Side-chain replacements in an antibody Fv modelled against a HicB-like antitoxin

An isoleucine near the end of a target helix sat among several antibody side chains, forming a hydrophobic patch with a neighbouring valine and leucine. A short strand lay on one side and a charged loop on the other. The target was a HicB-like antitoxin domain-containing protein from Planctomycetota. Binding was never measured, and every structure and outcome here was computed.

Target sequence: MQTFTVTIAKGEKFYIAQCKEHSNCFTQGKTIEEAIHNIKEVIELILEIKKPKIKVVLKEALVNAL

Starting Fv: VH: EVQLVQSGAEVKKPGESLKISCKGSGYTDPNAFDGWVRQMPGKGLEWMGIILIETSMTRYSPSFQGQVTISADKSITTAYLQWSSLKASDTAMYYCARKPGFRSTSEFPLWGQGTLVTVSS VL: DIVMTQTPLSSPVTLGQPASISCRSSQSLLDDDGNNYLSWLQQRPGQPPRLLIYEASNRASGVPDRFSGSGAGTDFTLKISRVEAEDVGVYYCMQLYQGPWTFGGGTKVEIK

Here is the predicted structure of the unmutated complex.
């Protein structure tokens, strides 16, 4: 099963989840947890991969702001 | 409550271009999936493709790949279905179906009223 | 492509009597977690499709409880416990297990 690398960054209002393996595969959520859930649904419905495994990476700017 | 409103019926000639629309009304989360379905006269339903409106990430059914373009304008929660050169065989009713927002309880609970496209000489 | 086969093609029924529609898929629609990616749609005359059942057995919001879905794997059934005049139309099954997503050929329910 392929593992997808999802980077999380903070936007103005939302957290942005970006799938590294597919540049047009991204979405957002009000929380980090929501953004992760949402990107899984994108992968399932658009990329046709059931129950995708996700490796979450927080962007440096997000880590420094916390 | 979100409703889907499609653009009006079209009568076209072969070779003409066409872009039809499906607009969500009400407060629609831009993180919605829109799908397109063809129903040829007197026939069943055919899935054409899907788009994530927020990002325009798109997947086509193979028989429609290269035959149509699915696109979106997230600022007005609208999806589009487009032909660059219509054929008489494109005569059909076209429905949009939408999964509004993530984590909704059902697969494509919202359906537009349909757009009848007639292509004839 | 996963082929979806519906029977019967037409189901004339007396008002108040049950109706039963079968859908069979050429491949299993069951995932590792026990979910069946099978939906049922209703299309009343002159109207767009309407979602009735998702994941084989879950009623969509606003769908009366006289509609029920059952089955698993390759064999699925939609039942209407007591047919009403408003239930006239064509019913489609649809698989969302594997792309391209495909529909059954439809079953017309009509009052005799």
């Amino acid at each position: 099963m392929q593992t997808f690398t999802v980077t999380i960054a903070k936007g103005e209002k939302f957290y942005i989840a970006q799938c590294k393996e597919h540049s047009n595969c991204f979405t957002q959520g009000k929380t980090i947890e929501e953004a992760i859930h949402n990107i899984k649904e994108v992968i399932e419905l658009i990329l046709e991969i059931k129950k995708p495994k996700i490796k979450v990476v927080l962007k440096e700017a997000l880590v420094n702001a916390l | 409550e979100v409703q889907l409103v499609q653009s009006g019926a079209e009568v076209k000639k072969p070779g003409e271009s066409l872009k039809i629309s499906c607009k969500g009304s009400g407060y629609t989360d831009p993180n919605a999936f829109d799908g397109w379905v063809r129903q040829m006269p007197g026939k069943g339903l055919e899935w054409m493709g899907i788009i994530l409106i927020e990002t325009s990430m798109t997947r086509y059914s193979p028989s429609f790949q290269g035959q149509v373009t699915i696109s979106a304008d997230k600022s007005i929660t609208t999806a589009y279905l487009q032909w660059s050169s219509l054929k008489a065989s494109d005569t059909a009713m076209y429905y949009c179906a939408r999964k509004p927002g993530f984590r909704s309880t059902s697969e494509f609970p919202l359906w537009g009223q349909g757009t009848l496209v007639t292509v004839s000489s | 492509d996963i082929v979806m086969t519906q029977t019967p093609l037409s189901s004339p029924v007396t008002l108040g009597q049950p109706a039963s529609i079968s859908c069979r898929s050429s491949q299993s629609l069951l995932d590792d977690d026990g979910n069946n990616y099978l939906s049922w749609l209703q299309q009343r005359p002159g109207q767009p499709p309407r979602l009735l059942i998702y994941e084989a057995s879950n009623r969509a919001s606003g769908v009366p409880d006289r509609f029920s879905g059952s089955g698993a794997g390759t064999d699925f059934t939609l039942k209407i416990s007591r047919v009403e005049a408003e239930d006239v139309g064509v019913y489609y099954c649809m698989q969302l297990y594997q792309g391209p997503w495909t529909f059954g050929g439809g079953t017309k329910v009509e009052i005799k």

Numbering runs sequentially along each chain, without an antibody scheme. The isoleucine was target Ile46, and heavy-chain Phe33 covered it together with target Glu41, Val42 and Leu45. Around this patch, heavy-chain Lys99 and Arg59 formed salt bridges with target Glu41 and Glu48 respectively, while light-chain Asp33 paired with target Lys51. Each candidate was built on, and compared with, the best design so far, called the template.

Heavy-chain Leu52→Tyr seemed to enhance predicted affinity greatly. In CDR-H2, the leucine had rested on target Val42 alone. The tyrosine kept that contact, extended to target Ile46 and Thr27, and hydrogen-bonded to the threonine. A ring with a polar tip presumably suited this junction of hydrophobic helix and polar strand. The candidate became the template.

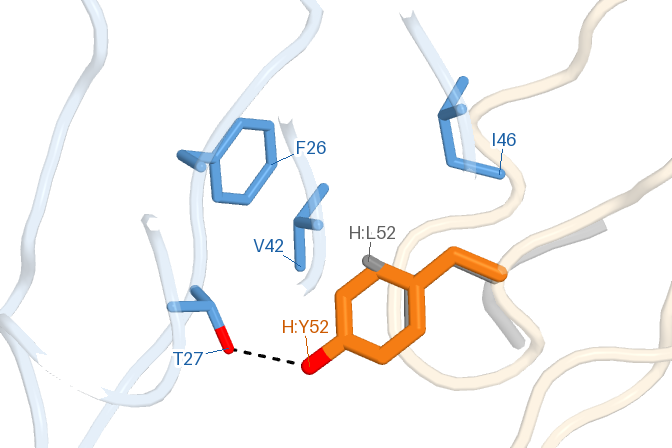
Heavy-chain Leu52→Tyr, with the old side chain in gray, the new one in orange, and target Phe26, Thr27, Val42 and Ile46 in blue. These views use one predicted model apiece and draw its polar contacts as dashes; some don't hold up in repeat predictions, and the text doesn't count them.

What heavy-chain Tyr52→Asp/light-chain Trp101→Phe did to modelled binding was reduce it sharply. The tyrosine had bridged strand and helix, and the CDR-L3 tryptophan had lain against target Leu45 and Glu48. The candidate could not be placed reliably on the target. A carboxylate beside the hydrophobic patch was a plausible liability, but the two replacements could not be separated.

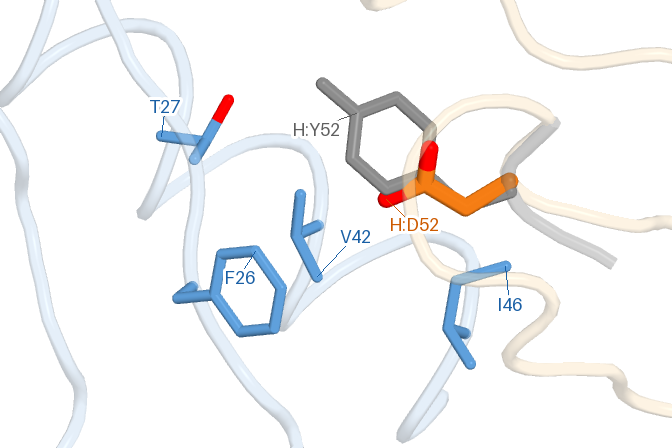
Heavy-chain Tyr52→Asp with target Phe26, Thr27, Val42 and Ile46.

Consider heavy-chain Ile50→Tyr, which worsened predicted binding severely. This CDR-H2 isoleucine had sat against target Ile46. No trustworthy arrangement emerged for the tyrosine, so crowding by the larger ring remained an inference.

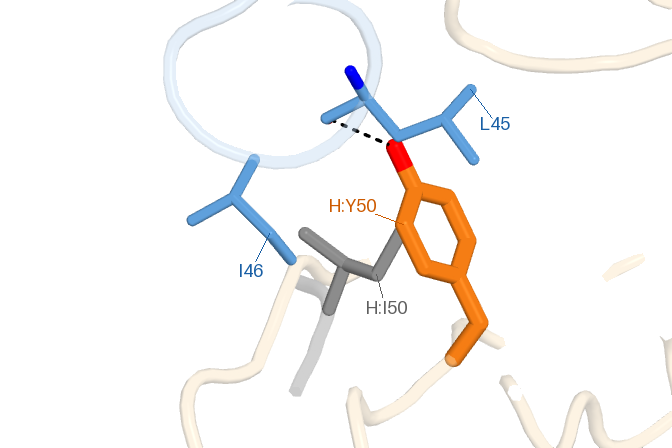
Heavy-chain Ile50→Tyr with target Leu45 and Ile46.

Heavy-chain Ile50→Tyr/light-chain Gly99→Arg came out of the prediction as probably far looser than the template. The CDR-L3 glycine had only grazed target Glu48, and the new complex was too uncertain to interpret. Since the tyrosine had been very damaging alone, little could be learned about the arginine.

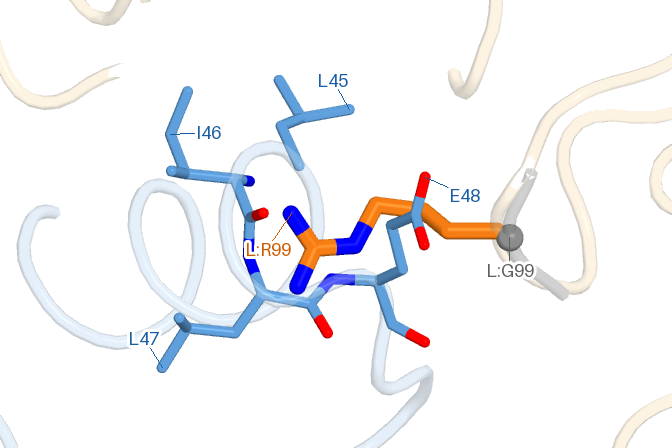
Light-chain Gly99→Arg, with the candidate laid onto the template's pose, beside target Leu45, Ile46, Leu47 and Glu48.

Light-chain Asp31→Gln/Gly99→His seemed to diminish computed affinity greatly. In CDR-L1, the glutamine exchanged a faint contact with target Lys51 for packing on Lys50. The histidine lay against target Glu48 and made backbone-mediated hydrogen bonds with it and target Leu45. However, light-chain Asp33 lost its salt bridge, light-chain Tyr37 left target Lys50, and heavy-chain Arg59 no longer packed against target Ile46. The new contacts apparently came at the expense of more useful ones.

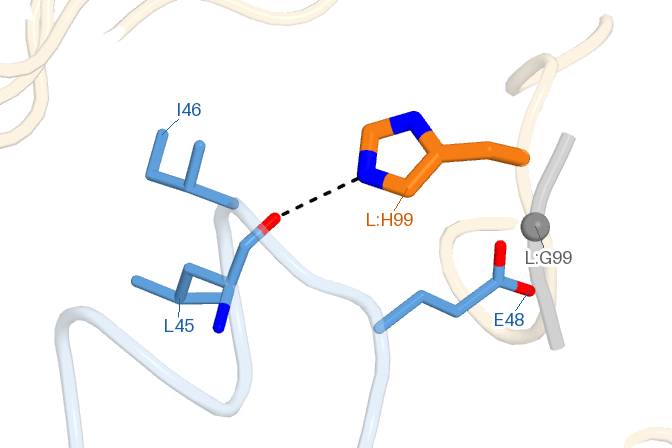
Light-chain Gly99→His with target Leu45, Ile46 and Glu48.

The effect of heavy-chain Met57→Tyr/light-chain Trp101→Tyr on predicted binding was to reduce it. The CDR-H2 methionine had fitted against target Asn24, Cys25, Ile46 and Leu47. Its replacement kept these, added target Val42 and hydrogen-bonded to target His22, while the light-chain tyrosine held target Glu48 but lost Leu45. Uncovering that leucine or substituting a rigid ring for a flexible chain may have outweighed the gains.

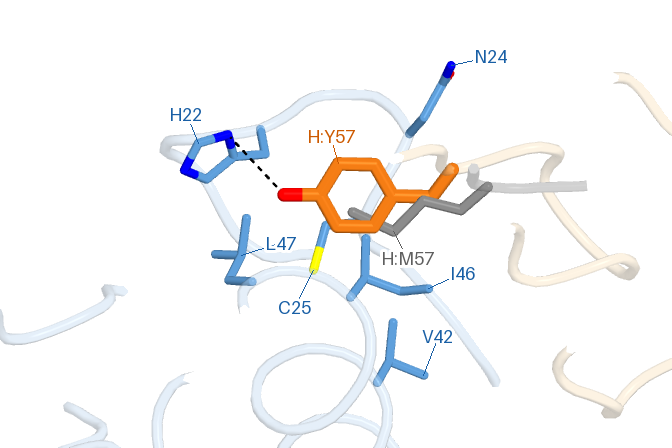
Heavy-chain Met57→Tyr with target His22, Asn24, Cys25, Val42, Ile46 and Leu47.

Take heavy-chain Glu54→Leu, which improved modelled binding. The CDR-H2 glutamate had found no lasting partner, whereas the leucine settled on target Thr27 and Gln28. Heavy-chain Asn31 gained a hydrogen bond to target Thr27, and light-chain Tyr97 a backbone one to target Lys50. Better coverage of the strand probably outweighed two apparent costs: heavy-chain Phe102 lost packing along the helix, and heavy-chain Asp29 approached the like-charged target Glu34. The leucine was carried forward.

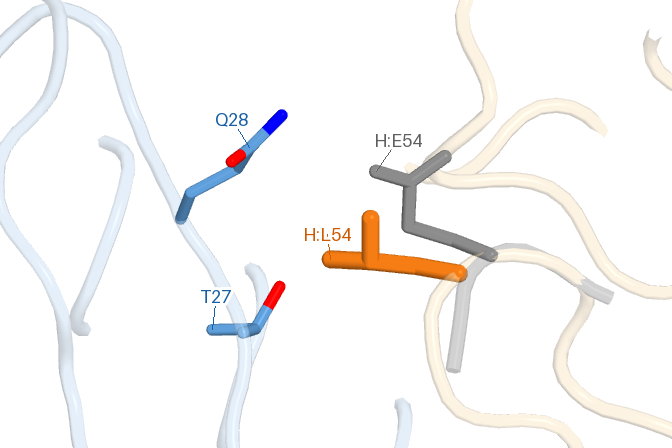
Heavy-chain Glu54→Leu with target Thr27 and Gln28.

Heavy-chain Ser104→Arg was probably indistinguishable from the template in predicted affinity. The CDR-H3 serine had brushed target Glu41, and the arginine merely brushed target His37. The position looked too peripheral for the added charge to matter, and the serine stayed.

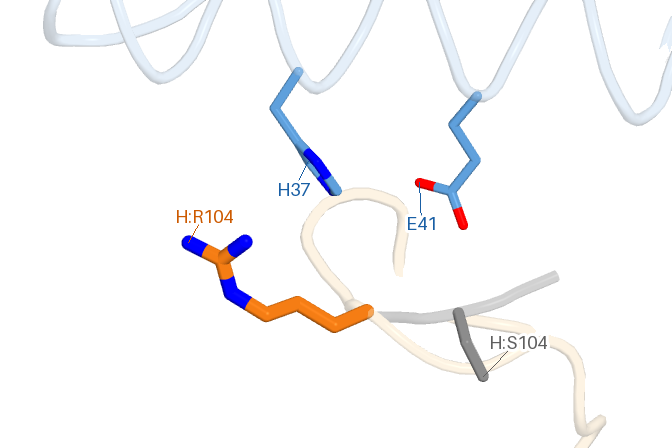
Heavy-chain Ser104→Arg with target His37 and Glu41.

Heavy-chain Tyr52→Pro appeared to lower computed affinity. Proline still touched target Ile46, but gave up target Val42 and the hydrogen bond to Thr27, and heavy-chain Ile50 slipped off target Ile46. The compact ring was presumably too short to span helix and strand.

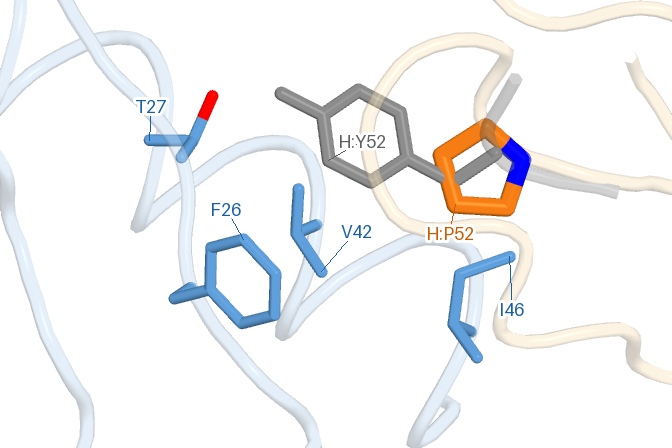
Heavy-chain Tyr52→Pro with target Phe26, Thr27, Val42 and Ile46.

What light-chain Gly99→Tyr did to expected binding was weaken it. In this template the glycine made a backbone hydrogen bond to target Glu48, which the tyrosine retained while adding packing there. The contacts did not explain the loss, although the loop may have needed glycine's conformational freedom.

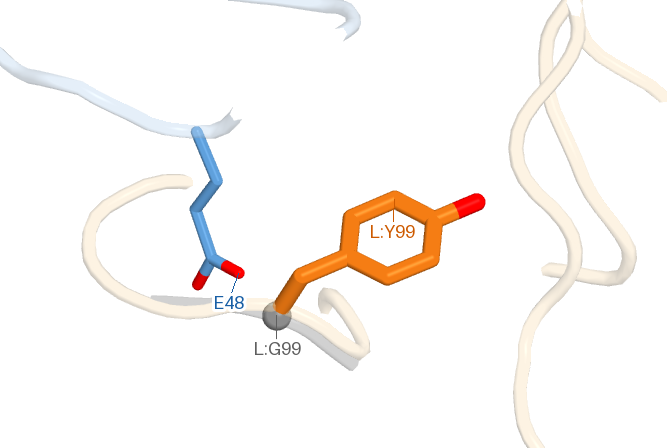
Light-chain Gly99→Tyr with target Glu48.

Consider heavy-chain Tyr52→Asp/Thr58→Ser, which worsened predicted binding. The aspartate touched target Ile46 but reached neither Thr27 nor Val42, and heavy-chain Met57 came away from target Cys25 and Leu47. At heavy-chain position 58, threonine and serine both just skimmed target Ile46. Losing the tyrosine was therefore the likelier cause, in keeping with the proline candidate.

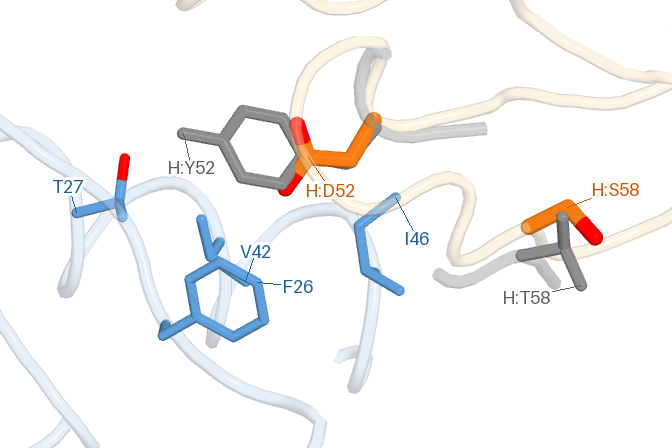
Heavy-chain Tyr52→Asp/Thr58→Ser with target Phe26, Thr27, Val42 and Ile46.

Heavy-chain Asn31→Ser/Tyr52→Ile was modelled as probably much looser than the template. The CDR-H1 asparagine had hydrogen-bonded to target Thr27 and the backbone of Gln28, and the tyrosine had also bonded to that threonine. Both replacements made only glancing contacts. Releasing these holds on the strand together, along with the ring's packing, could account for the size of the drop.

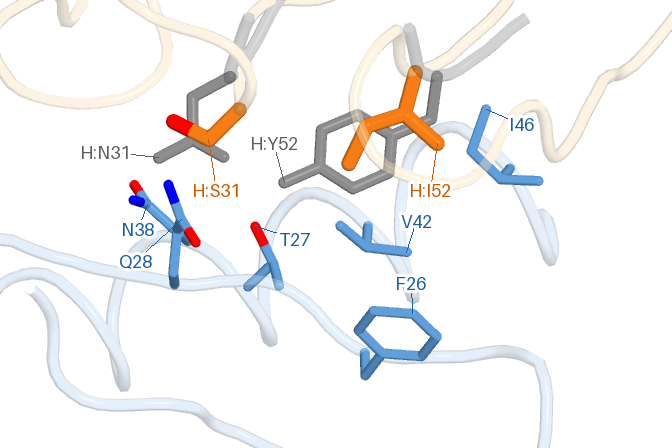
Heavy-chain Asn31→Ser/Tyr52→Ile with target Phe26, Thr27, Gln28, Asn38, Val42 and Ile46.

Heavy-chain Phe33→Leu/light-chain Asp31→Trp seemed to diminish predicted affinity. The smaller CDR-H1 side chain kept target Leu45 and Ile46 but lost Glu41 and Val42, while the tryptophan leaned on target Lys50 and Lys51. The salt bridges from heavy-chain Lys99 and light-chain Asp33 both disappeared. Thinner coverage of the helix and lost charge pairing could each have contributed.

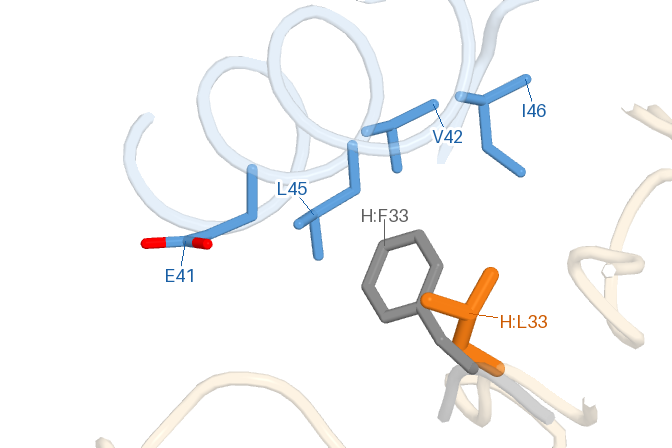
Heavy-chain Phe33→Leu with target Glu41, Val42, Leu45 and Ile46.

The effect of heavy-chain Ser106→Leu/light-chain Trp101→Phe on computed binding was to improve it. The CDR-H3 serine had made no persistent contact, but the leucine packed against target Leu45. The phenylalanine only grazed that residue, which the tryptophan had covered. The heavy chain apparently took over this hydrophobic contact, though neither replacement was tested alone. Heavy-chain Asn31 lost its hydrogen bond to target Thr27, as did light-chain Gly99 to target Glu48. Both replacements entered the template.

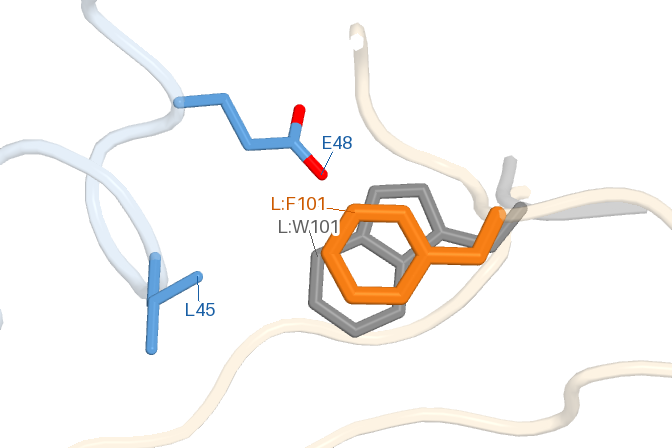
Light-chain Trp101→Phe with target Leu45 and Glu48.

Take heavy-chain Ile50→Val/Arg59→Tyr, which worsened modelled binding drastically. Both original CDR-H2 residues had pressed on target Ile46. The arginine had also hydrogen-bonded to the backbone of target Ile46 and Leu47 and paired with Glu48. No dependable complex was obtained. Tyrosine could not supply the positive charge, and valine may have left a gap, but their shares remained unknown.

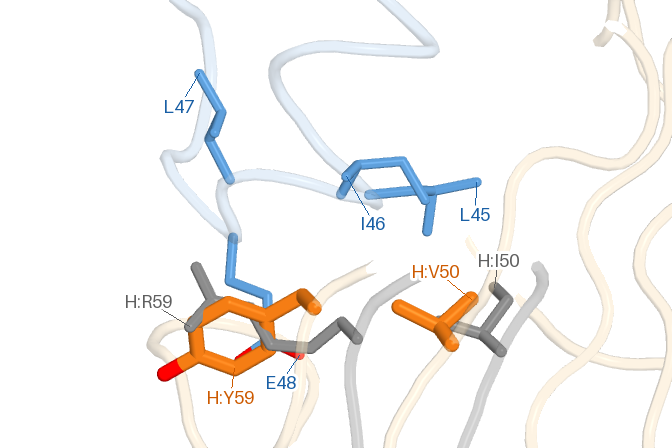
Heavy-chain Ile50→Val/Arg59→Tyr with target Leu45, Ile46, Leu47 and Glu48.

Heavy-chain Asn31→Ile/Phe102→Gly came out of the prediction as probably tighter than the template. The asparagine by now only skimmed target Thr27 and Asn38, so there was little polar contact to sacrifice, and the isoleucine packed against target Gln28. In CDR-H3, glycine gave up the ring's contacts with target Glu34 and His37 but kept the backbone hydrogen bond to target Glu41, and heavy-chain Arg103 gained one to the same residue. Strand packing, a more pliable loop or both may have helped. Both replacements were kept.

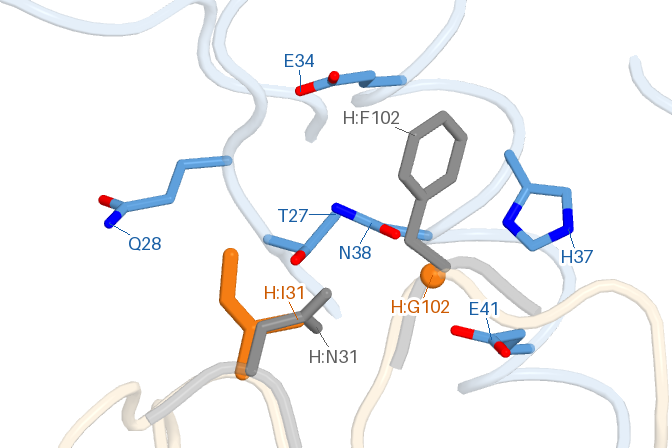
Heavy-chain Asn31→Ile/Phe102→Gly with target Thr27, Gln28, Glu34, His37, Asn38 and Glu41.

The best design overall thus carried heavy-chain Asn31→Ile/Leu52→Tyr/Glu54→Leu/Phe102→Gly/Ser106→Leu and light-chain Trp101→Phe. It was predicted to bind far better than the starting Fv, with a confidently modelled interface.

Final Fv: VH: EVQLVQSGAEVKKPGESLKISCKGSGYTDPIAFDGWVRQMPGKGLEWMGIIYILTSMTRYSPSFQGQVTISADKSITTAYLQWSSLKASDTAMYYCARKPGGRSTLEFPLWGQGTLVTVSS VL: DIVMTQTPLSSPVTLGQPASISCRSSQSLLDDDGNNYLSWLQQRPGQPPRLLIYEASNRASGVPDRFSGSGAGTDFTLKISRVEAEDVGVYYCMQLYQGPFTFGGGTKVEIK

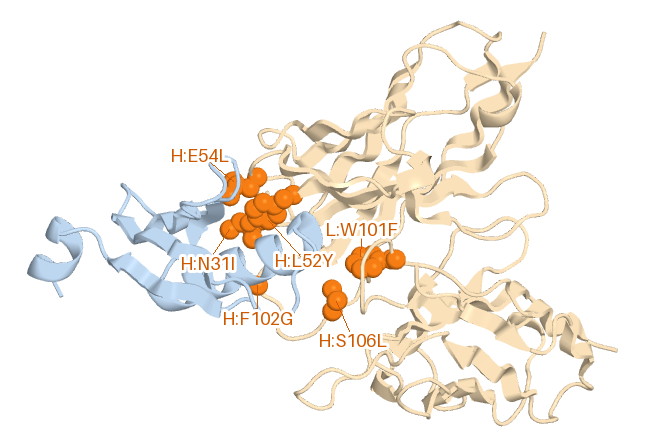
The whole final complex, with the target in pale blue, the binder in pale orange and the side chains that differ from the start as orange spheres.

The predictions favored a binder that covered the target's hydrophobic patch and reached across to the strand. Heavy-chain Phe33, Ile50 and Met57 surrounded target Ile46, and heavy-chain Leu106, accompanied by light-chain Phe101, covered target Leu45. The clearest individual preferences were tyrosine at heavy-chain position 52, joining helix packing to a hydrogen bond with target Thr27, and leucine at heavy-chain position 54 against the strand. Heavy-chain Ile31 and Gly102 were favored as a pair. At the rim, the preferred designs kept complementary charges: heavy-chain Lys99 for target Glu41, heavy-chain Arg59 for target Glu48, and light-chain Asp31 and Asp33 for target Lys51.

The predictions disfavored smaller side chains in place of heavy-chain Tyr52, a large ring at heavy-chain position 50 and bulk in place of light-chain Gly99. Candidates that broke the rim's salt bridges also fared poorly, even when they added contacts elsewhere.